# Reshaping an antibody against a NifU family protein

A phenylalanine sits on a helix of a NifU family protein from Actinomycetes, within a patch of greasy side chains bordered by charged ones. That patch is the target for the antibody Fv followed here. All the structures and binding effects below are computed, and none is a laboratory measurement.

The target: MSEHEAEINEVVGAMNELVARDGGKVSVLGYEEAAARLQLDYDTGRNAECETCLITPDTLRDFVKEGLRSRGVAVADVVVHPS

The starting antibody: VH: EVQLQQSGTVLARPGASVKMSCKASGYTFTSYDMHWVKQRPGQGLEWIGTINPYSGTTSYNQKFKGKAKLTAVTSASTAYMEVSSLTNEDSAVYYCTRALTRGSPALSYWGQGTSVTVSS VL: DVLMTQTPLSLPVSLGDQASISCRSSQSRFKEFLWLFLEWYLQKPGQSPKLLIYKASNRASGVPDRFSGSGSGTDFTLKISRVEAEDLGVYYCFQSLFDLTFGGGTKLEIK

Computed backbone of the complex, before any changes:
């Protein structure tokens, strides 16, 4: 891991605190430094059983991007791979 | 319709334990977290903890770790809370409450409360 | 530990008045998400609490539109545009971003 590893781990850790109650899990697949692109896996757990669950893949992308920006890390892109 | 039916009033001695129940009906019991809330007479609400009845996973307010124990029996659609080593500070109404949606702790459905009085 | 501070502690009103209740969180990390996990509850005398507002501004089912919630960051407000007798009781804010904590309550009562 390279630049921003601490900030990425902190933000992903916080997302895992939020999704864990539904059995969800977020994992870092990789960070592409040249493109400033963060690749995430999001296992939504039992989210399909909850029509109004708060954390969708699009919501997760937005939360991670904003959480990184708040920590001085401006990534070009966050790609969430739902599973 | 969603209903949470709590067990009746408890009169207890200091040092004893009490186990109260919350029977759920009108929804799939394992699909929603169950929360417990304490309210002392004339005072505000305190969150005690939550249980995921599907996995049995619990989370507690640090103040209540070791004081409260949350369990669930899925075949009976019933959540339980045991409060141990009772003191006068444990005299309160205890509510069970169900979240609005899974993953959101917005507490939409409330039981009628179980009153616990610990003799002084 | 997160503290949820409500002001005022007691709010005497005449029926028909506008009422405003403030809630402030001591949450520091990820406070930009707090509004998603911010609710308001009303407990009328002798009753269980009832959900009024979730996600800072969404009214729960059956809640009249004279109730409105607003706020961002760590500062939130509940407003009642015209207080009715059925609105009397104690109002609690609640956050569930990591620490699940109620505010101390605001008693809405008749002058």
């Amino acid at each position: 891991m390279s630049e921003h590893e601490a900030e990425i781990n902190e933000v992903v850790g916080a997302m895992n605190e939020l999704v864990a109650r539904d059995g969800g899990k977020v994992s870092v697949l990789g960070y592409e430094e040249a493109a400033a692109r963060l690749q995430l896996d999001y296992d939504t757990g039992r989210n399909a059983e909850c029509e109004t669950c708060l954390i969708t893949p699009d919501t997760l992308r937005d939360f991670v991007k904003e959480g990184l920006r708040s920590r001085g890390v401006a990534v070009a892109d966050v790609v969430v791979h739902p599973s | 319709e969603v209903q949470l039916q709590q067990s009746g009033t408890v009169l207890a001695r200091p040092g004893a334990s009490v186990k109260m129940s919350c029977k759920a009906s009108g929804y799939t019991f394992t699909s929603y977290d169950m929360h417990w809330v304490k309210q002392r007479p004339g005072q505000g609400l305190e969150w005690i903890g939550t249980i995921n009845p599907y996995s049995g996973t619990t989370s507690y307010n640090q103040k209540f770790k070791g004081k409260a124990k949350l369990t669930a029996v899925t075949s009976a659609s019933t959540a339980y809370m045991e409060v141990s080593s009772l003191t006068n500070e444990d005299s309160a109404v205890y509510y069970c409450t169900r979240a609005l949606t899974r993953g959101s702790p917005a507490l939409s459905y409330w039981g009628q409360g179980t009153s616990v009085t610990v003799s002084s | 530990d997160v503290l949820m501070t409500q002001t005022p502690l007691s709010l005497p009103v005449s029926l028909g008045d506008q009422a405003s209740i403030s809630c402030r969180s001591s949450q520091s990390r990820f406070k930009e998400f707090l509004w998603l996990f911010l609710e308001w509850y009303l407990q009328k005398p002798g009753q269980s609490p009832k959900l009024l507002i979730y996600k800072a501004s969404n009214r729960a089912s059956g809640v009249p539109d004279r109730f409105s919630g607003s706020g961002s960051g760590t500062d939130f407000t509940l407003k009642i545009s015209r207080v009715e007798a059925e609105d009397l009781g104690v109002y609690y804010c609640f956050q569930s971003l990591f620490d699940l904590t109620f505010g101390g309550g605001t008693k809405l009562e008749i002058k």

H: and L: mark the antibody's heavy and light chains, and target residues have no prefix. Numbering runs sequentially along each chain.

That phenylalanine is F63, which initially meets L:F33 and L:L36 of CDR-L1. Nearby, L18 contacts L:F37, L:L97 and L:F98, while salt bridges join L:R29 to E17 and H:R102 to D22. Each mutant is made from, and compared with, the best design so far.

## L:L36I

L:L36 rests against F63 and is replaced by its isomer, isoleucine. On this prediction, L:L36I would make binding about the same, so leucine stays. Isoleucine contacts L54 as well as F63, but moving a methyl branch apparently offers little.

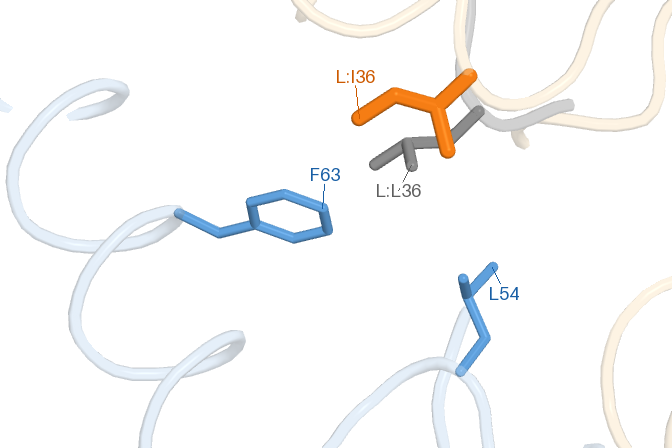
L:L36I beside L54 and F63, with the old side chain gray, the new one orange and target residues blue. Only one of the repeated predictions is pictured each time, with dashes for its possible hydrogen bonds; only those that persist from model to model count as bonds in the text.

## L:L97G

In CDR-L3, L:L97 leans on L18, and glycine removes its side chain. It would seem that L:L97G leaves predicted affinity roughly where it was, and it is not kept. Glycine only grazes L18 and R21, while L:F33 gains G67 and L:F30 loses V11. The leucine side chain looks dispensable.

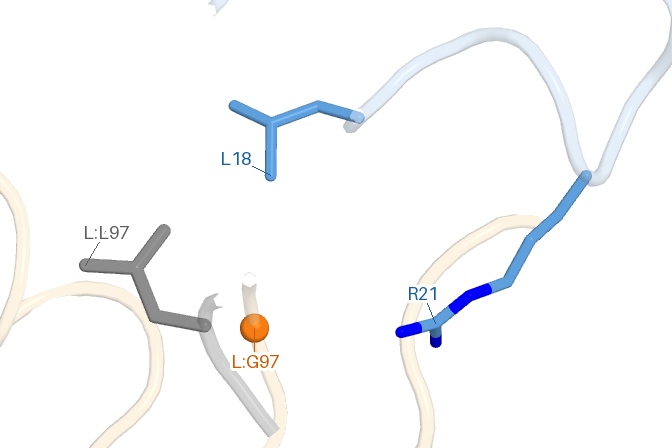
L:L97G with L18 and R21.

## L:F98M

Next door, L:F98 lies across A14, E17 and L18, and becomes methionine. The mutant's modelled engagement with the target likely fades, so phenylalanine stays. No reliable bound structure emerges. A flexible chain may cover this stretch of helix less well than a flat ring.

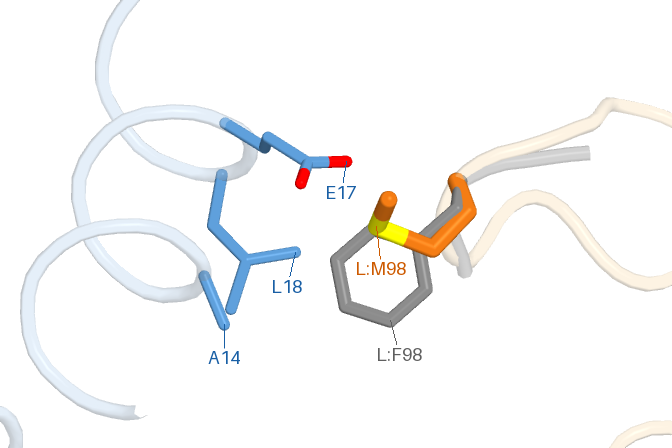
L:F98M laid onto the earlier pose, with A14, E17 and L18.

## L:F33Y and L:L97A

L:F33, touching M15 and F63, gains a hydroxyl, while L:L97, touching L18, shrinks to alanine. The pair is worth a look, because it severely impairs predicted binding. It yields no dependable pose and is dropped. Since glycine is tolerated at L:97, suspicion falls on a polar hydroxyl in greasy surroundings, though L:F33Y is not tested alone.

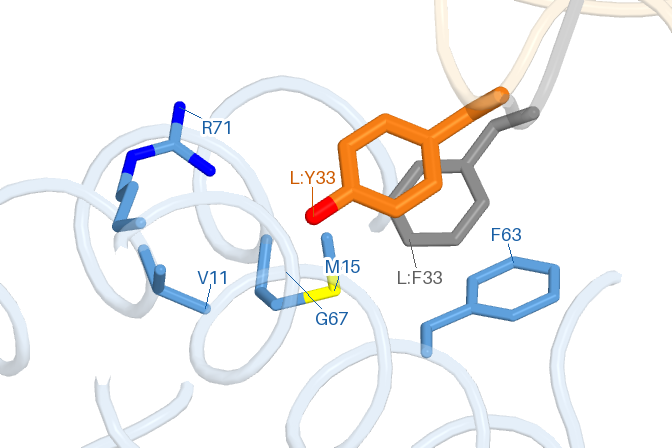
L:F33Y with V11, M15, F63, G67 and R71.

## L:E32S and L:L100H

L:E32 in CDR-L1 hydrogen-bonds to S70 and becomes serine, while L:L100 in CDR-L3 brushes R21 and becomes histidine. On this prediction, the pair would make binding stronger, and both replacements are carried forward.

Serine only skims E66, and histidine R21. Meanwhile L:F30 trades V11 and R71 for M15, F63 and G67. That repacking may help, but neither replacement can be credited separately.

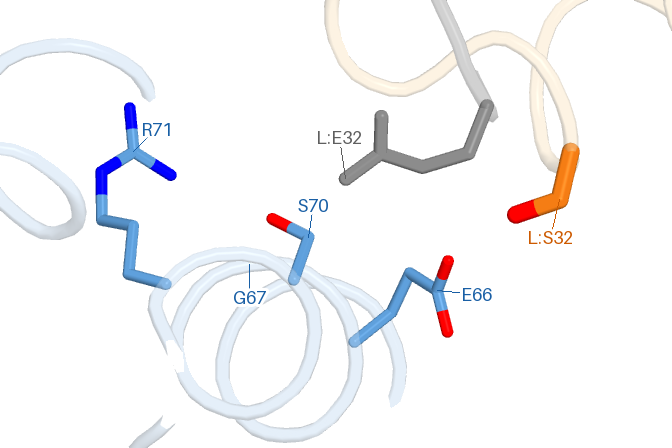
L:E32S with E66, G67, S70 and R71.

## L:H100F

The new L:H100, just within reach of R21, becomes phenylalanine. L:H100F seems to leave computed affinity about where it was, so histidine remains. The new ring settles against R21, suggesting that closer contact here adds little.

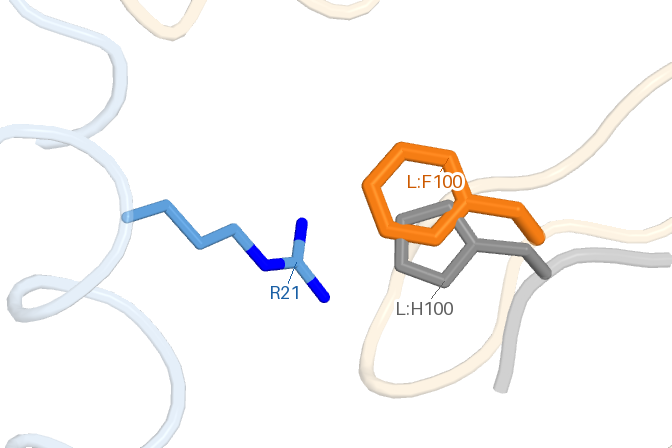
L:H100F with R21.

## H:G103Q

H:G103 in CDR-H3 lightly touches D22 and L54, and becomes glutamine. This mutant's predicted hold on the target likely weakens, and glycine is retained. Glutamine hydrogen-bonds to the backbone of E51, but H:D33 now lies near D22. Repulsion between those acids, or the loss of glycine's backbone freedom, may outweigh the new bond.

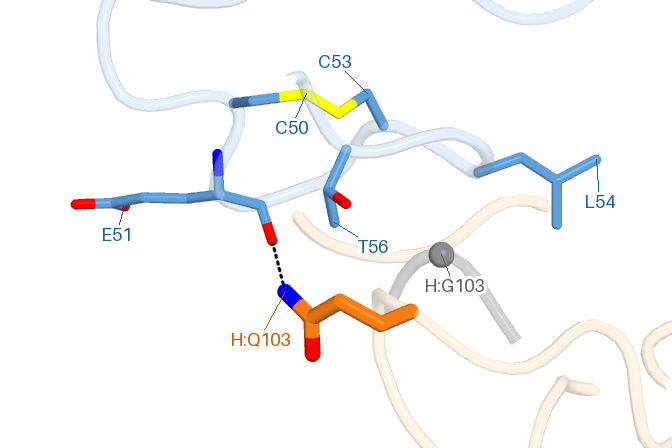
H:G103Q with C50, E51, C53, L54 and T56, the old binder laid onto the new pose.

## L:K55I and L:L97M

L:K55 in CDR-L2, which grazes L54, becomes isoleucine. L:L97, which contacts L18 and now hydrogen-bonds to R21 through its backbone, becomes methionine. The pair deserves attention because it sharply reduces predicted binding, and it is discarded. Without a trustworthy pose, contacts cannot explain the loss or assign blame.

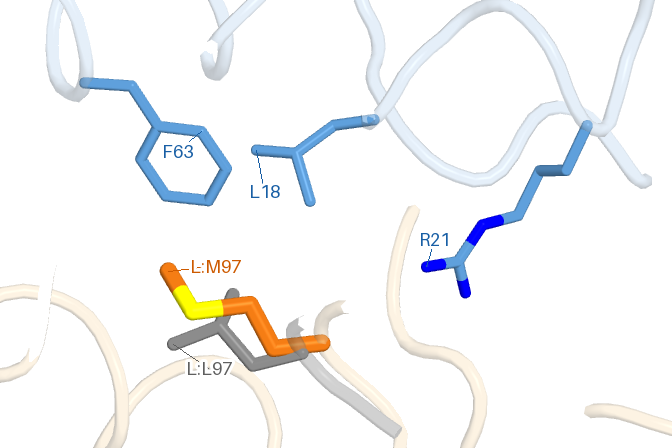
L:L97M with L18, R21 and F63.

## H:G103Y and L:S32K

Tyrosine replaces H:G103, at the fringe of D22 and L54, and lysine replaces L:S32, which skims E66. On this prediction, the pair would make binding weaker, so neither is kept. Yet tyrosine contacts D22 and C53, and lysine forms a salt bridge with E66. As with glutamine, a side chain at H:103 may strain the loop, although lysine could also contribute.

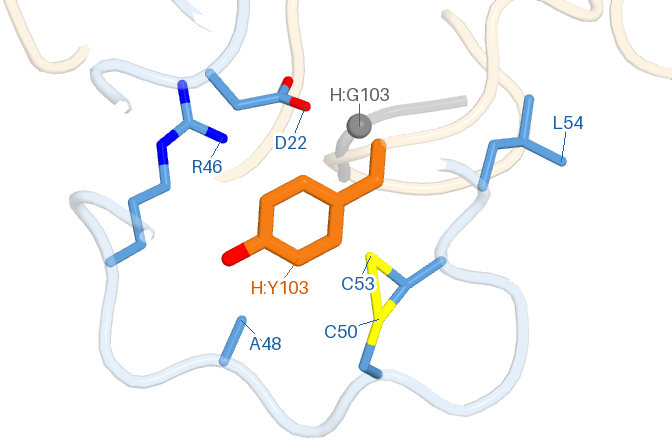
H:G103Y with D22, R46, A48, C50, C53 and L54.

## H:D33F

H:D33 in CDR-H1 has only a glancing contact with R21, and becomes phenylalanine. It would seem that H:D33F leaves predicted affinity far lower, so aspartate stays. The ring presses on D22, the antibody shifts, and L:L97 reaches F63. A bulky hydrophobe probably fits poorly at this charged edge.

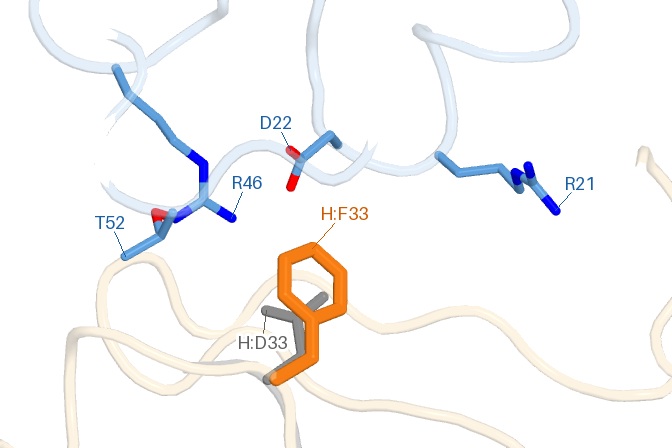
H:D33F with R21, D22, R46 and T52, the old binder laid onto the new pose.

## L:S32D and L:F37D

Aspartate replaces both L:S32, near E66, and L:F37, whose CDR-L1 ring now nestles against L54, I55 and F63. The mutant's modelled engagement likely falls steeply, and it is set aside. No convincing complex forms. A plausible cause is the cost of burying a charge among hydrophobic residues, though the two replacements are not separated.

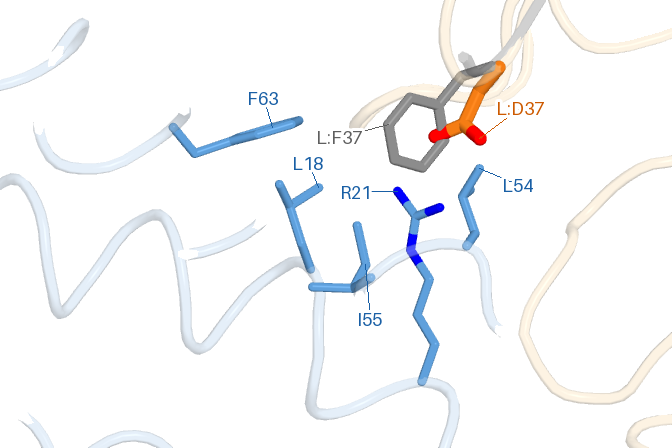
L:F37D laid onto the earlier pose, with L18, R21, L54, I55 and F63.

## L:F37I

Here L:F37 alone changes, offering isoleucine to L54, I55 and F63. The replacement is instructive because it greatly impairs predicted binding, so phenylalanine stays. Again the pose is uncertain. Being hydrophobic is apparently not enough, and the ring's reach and flat shape probably matter.

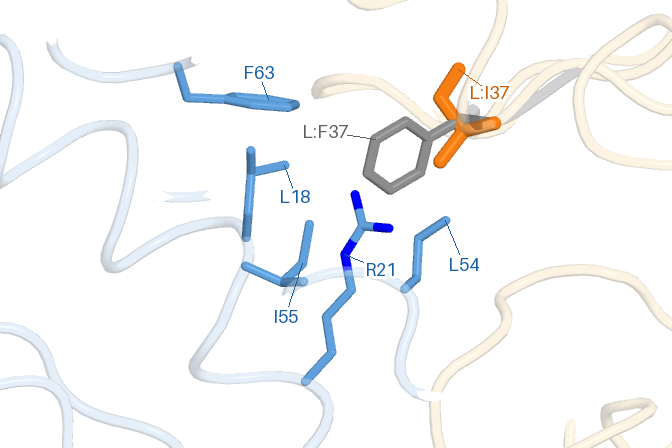
L:F37I laid onto the earlier pose, with L18, R21, L54, I55 and F63.

## L:L36Y

L:L36, now touching both L54 and F63, becomes tyrosine. On this prediction, L:L36Y would make binding stronger, and it joins the best design so far.

Tyrosine lies against L54, I55, T59 and F63 and hydrogen-bonds to the backbone of L54. Elsewhere, L:S32 closes on E66, and L:F30 returns to V11 and R71, leaving M15, F63 and G67. The gain likely comes from a broad ring whose polar tip finds a partner, something neither leucine nor isoleucine can offer.

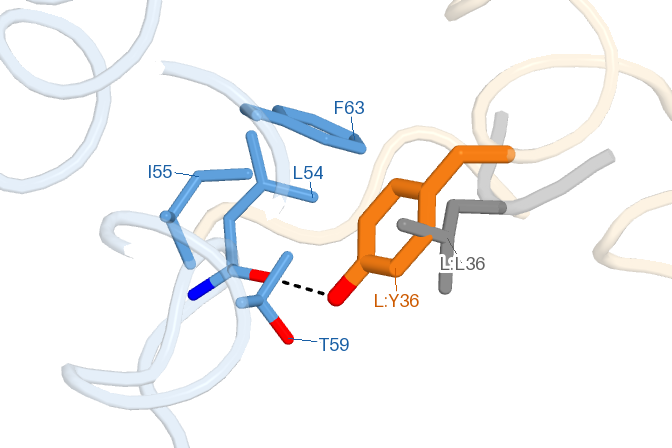
L:L36Y with L54, I55, T59 and F63.

## H:Y32F and L:F98D

H:Y32 in CDR-H1, with no lasting target contact, loses its hydroxyl. L:F98, against E17 and L18, becomes aspartate. The pair appears to leave computed affinity much lower and is dropped. The antibody adopts a different pose, with H:F32 just reaching T52 and L:D98 just reaching R21. Trading a ring for an acid near E17 is the likelier culprit.

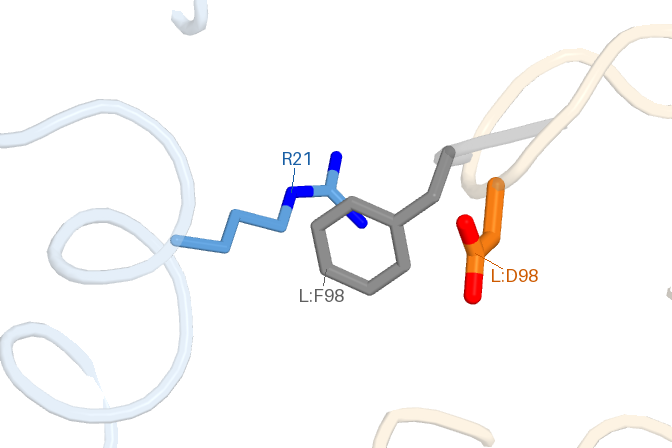
L:F98D with R21, the old binder laid onto the new pose.

## H:S31D and L:F98D

L:F98 again gives up its ring over E17 and L18, while H:S31, brushing R46 from CDR-H1, also becomes aspartate. This mutant's predicted engagement likely fades dramatically, and it is not kept.

H:D31 makes a backbone hydrogen bond to R46, but L:D98 has no consistent partner and L:Y36 loses its bond to L54. Together with the methionine result, the two L:F98D mutants suggest that the ring matters.

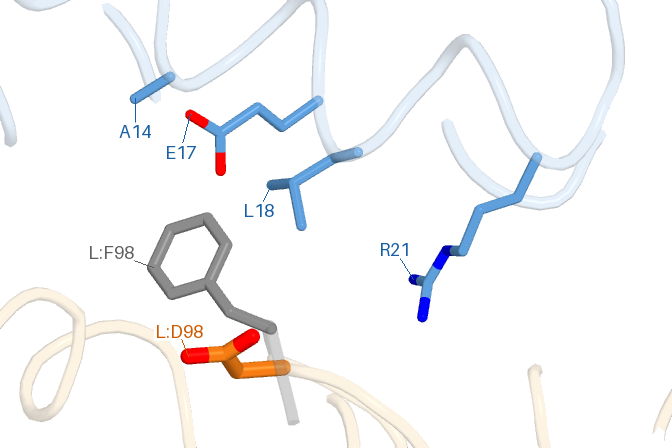
L:F98D with A14, E17, L18 and R21.

## H:T30S and L:R29G

H:T30 in CDR-H1, grazing R46, becomes serine. L:R29 in CDR-L1, salt-bridged to E17, becomes glycine. The pair is worth noting because it impairs predicted binding, and both originals stay. Neither new residue keeps a stable target contact. The lost salt bridge is the more probable cause, though it is not isolated.

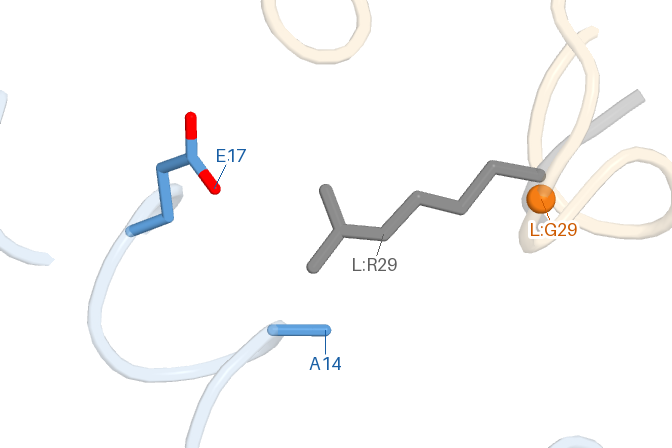
L:R29G with A14 and E17.

## L:S32T and L:F37W

L:S32, against E66, becomes threonine, and L:F37, among L18, L54 and F63, grows to tryptophan. On this prediction, the pair would make binding far weaker, so it is discarded. Tryptophan additionally reaches R21 and I55, but L:Y36 no longer packs against L54, and threonine scarcely meets E66. The larger ring may crowd its neighbours.

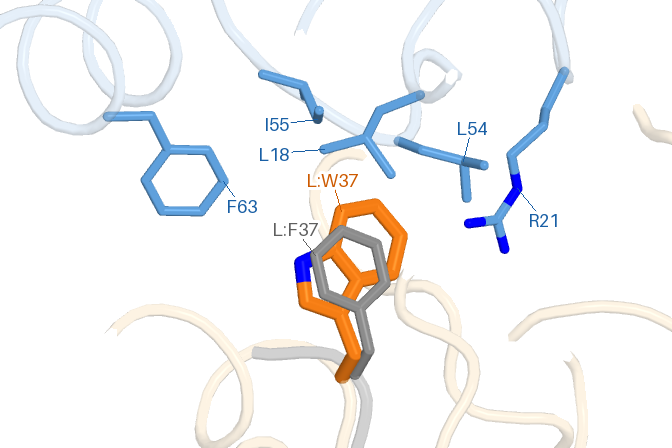
L:F37W with L18, R21, L54, I55 and F63.

## H:P105T and L:S32E

H:P105 in CDR-H3, resting on L54, becomes threonine, while L:S32, against E66, returns to glutamate. It would seem that the pair leaves predicted affinity higher, and both are kept.

Glutamate still touches E66 and adds a salt bridge to R71, whereas threonine has no persistent target contact. The charge pair may explain the gain, or removing proline may relax CDR-H3. This mutant cannot separate the two.

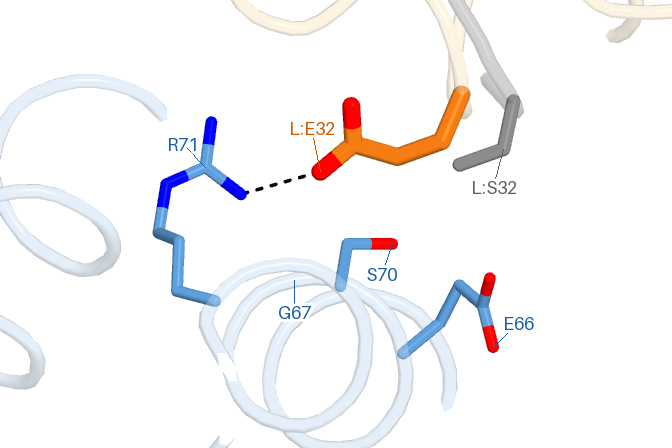
L:S32E with E66, G67, S70 and R71.

## The design with H:P105T, L:L36Y and L:L100H

That mutant is the best overall, and is predicted to bind far better than the start. With L:E32 restored, it differs only by H:P105T, L:L36Y and L:L100H.

The final antibody: VH: EVQLQQSGTVLARPGASVKMSCKASGYTFTSYDMHWVKQRPGQGLEWIGTINPYSGTTSYNQKFKGKAKLTAVTSASTAYMEVSSLTNEDSAVYYCTRALTRGSTALSYWGQGTSVTVSS VL: DVLMTQTPLSLPVSLGDQASISCRSSQSRFKEFLWYFLEWYLQKPGQSPKLLIYKASNRASGVPDRFSGSGSGTDFTLKISRVEAEDLGVYYCFQSLFDHTFGGGTKLEIK

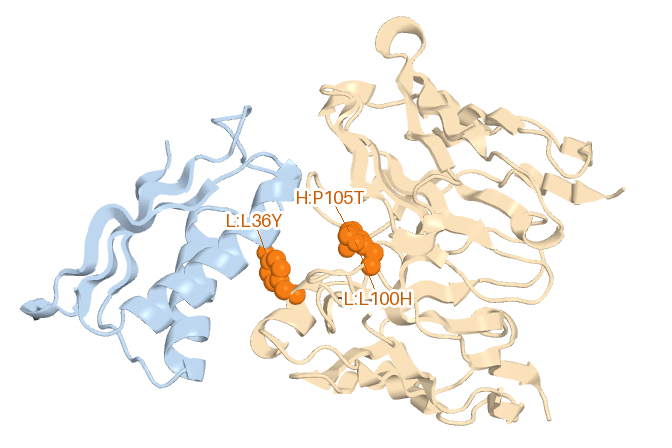
The final complex, with the target pale blue, the antibody pale orange and side chains that differ from the start as orange spheres.

## What this target wants

The predictions favor a cluster of light-chain aromatics over the hydrophobic surface around L18, L54 and F63. They prefer phenylalanine at L:37 and L:98, and probably at L:33, with the unvaried L:F30 covering V11 and A14. At L:36 they favor tyrosine, which combines packing with a hydrogen bond to the target's backbone and is the only replacement that improves predicted binding when made alone.

Around that core, the favored design pairs charges, L:R29 with E17 and L:E32 with R71. Backbone hydrogen bonds link H:R102 to L54, and L:S96 and L:L97 to R21. There is some latitude at L:97, which tolerates glycine, and at L:100, where histidine and phenylalanine fare alike.

The predictions argue against acids in the aromatic cluster, resizing L:F37, a bulky ring at H:33 and large side chains at H:103. They also caution against trusting new contacts alone, since several mutants gain a hydrogen bond or salt bridge and still lose predicted affinity.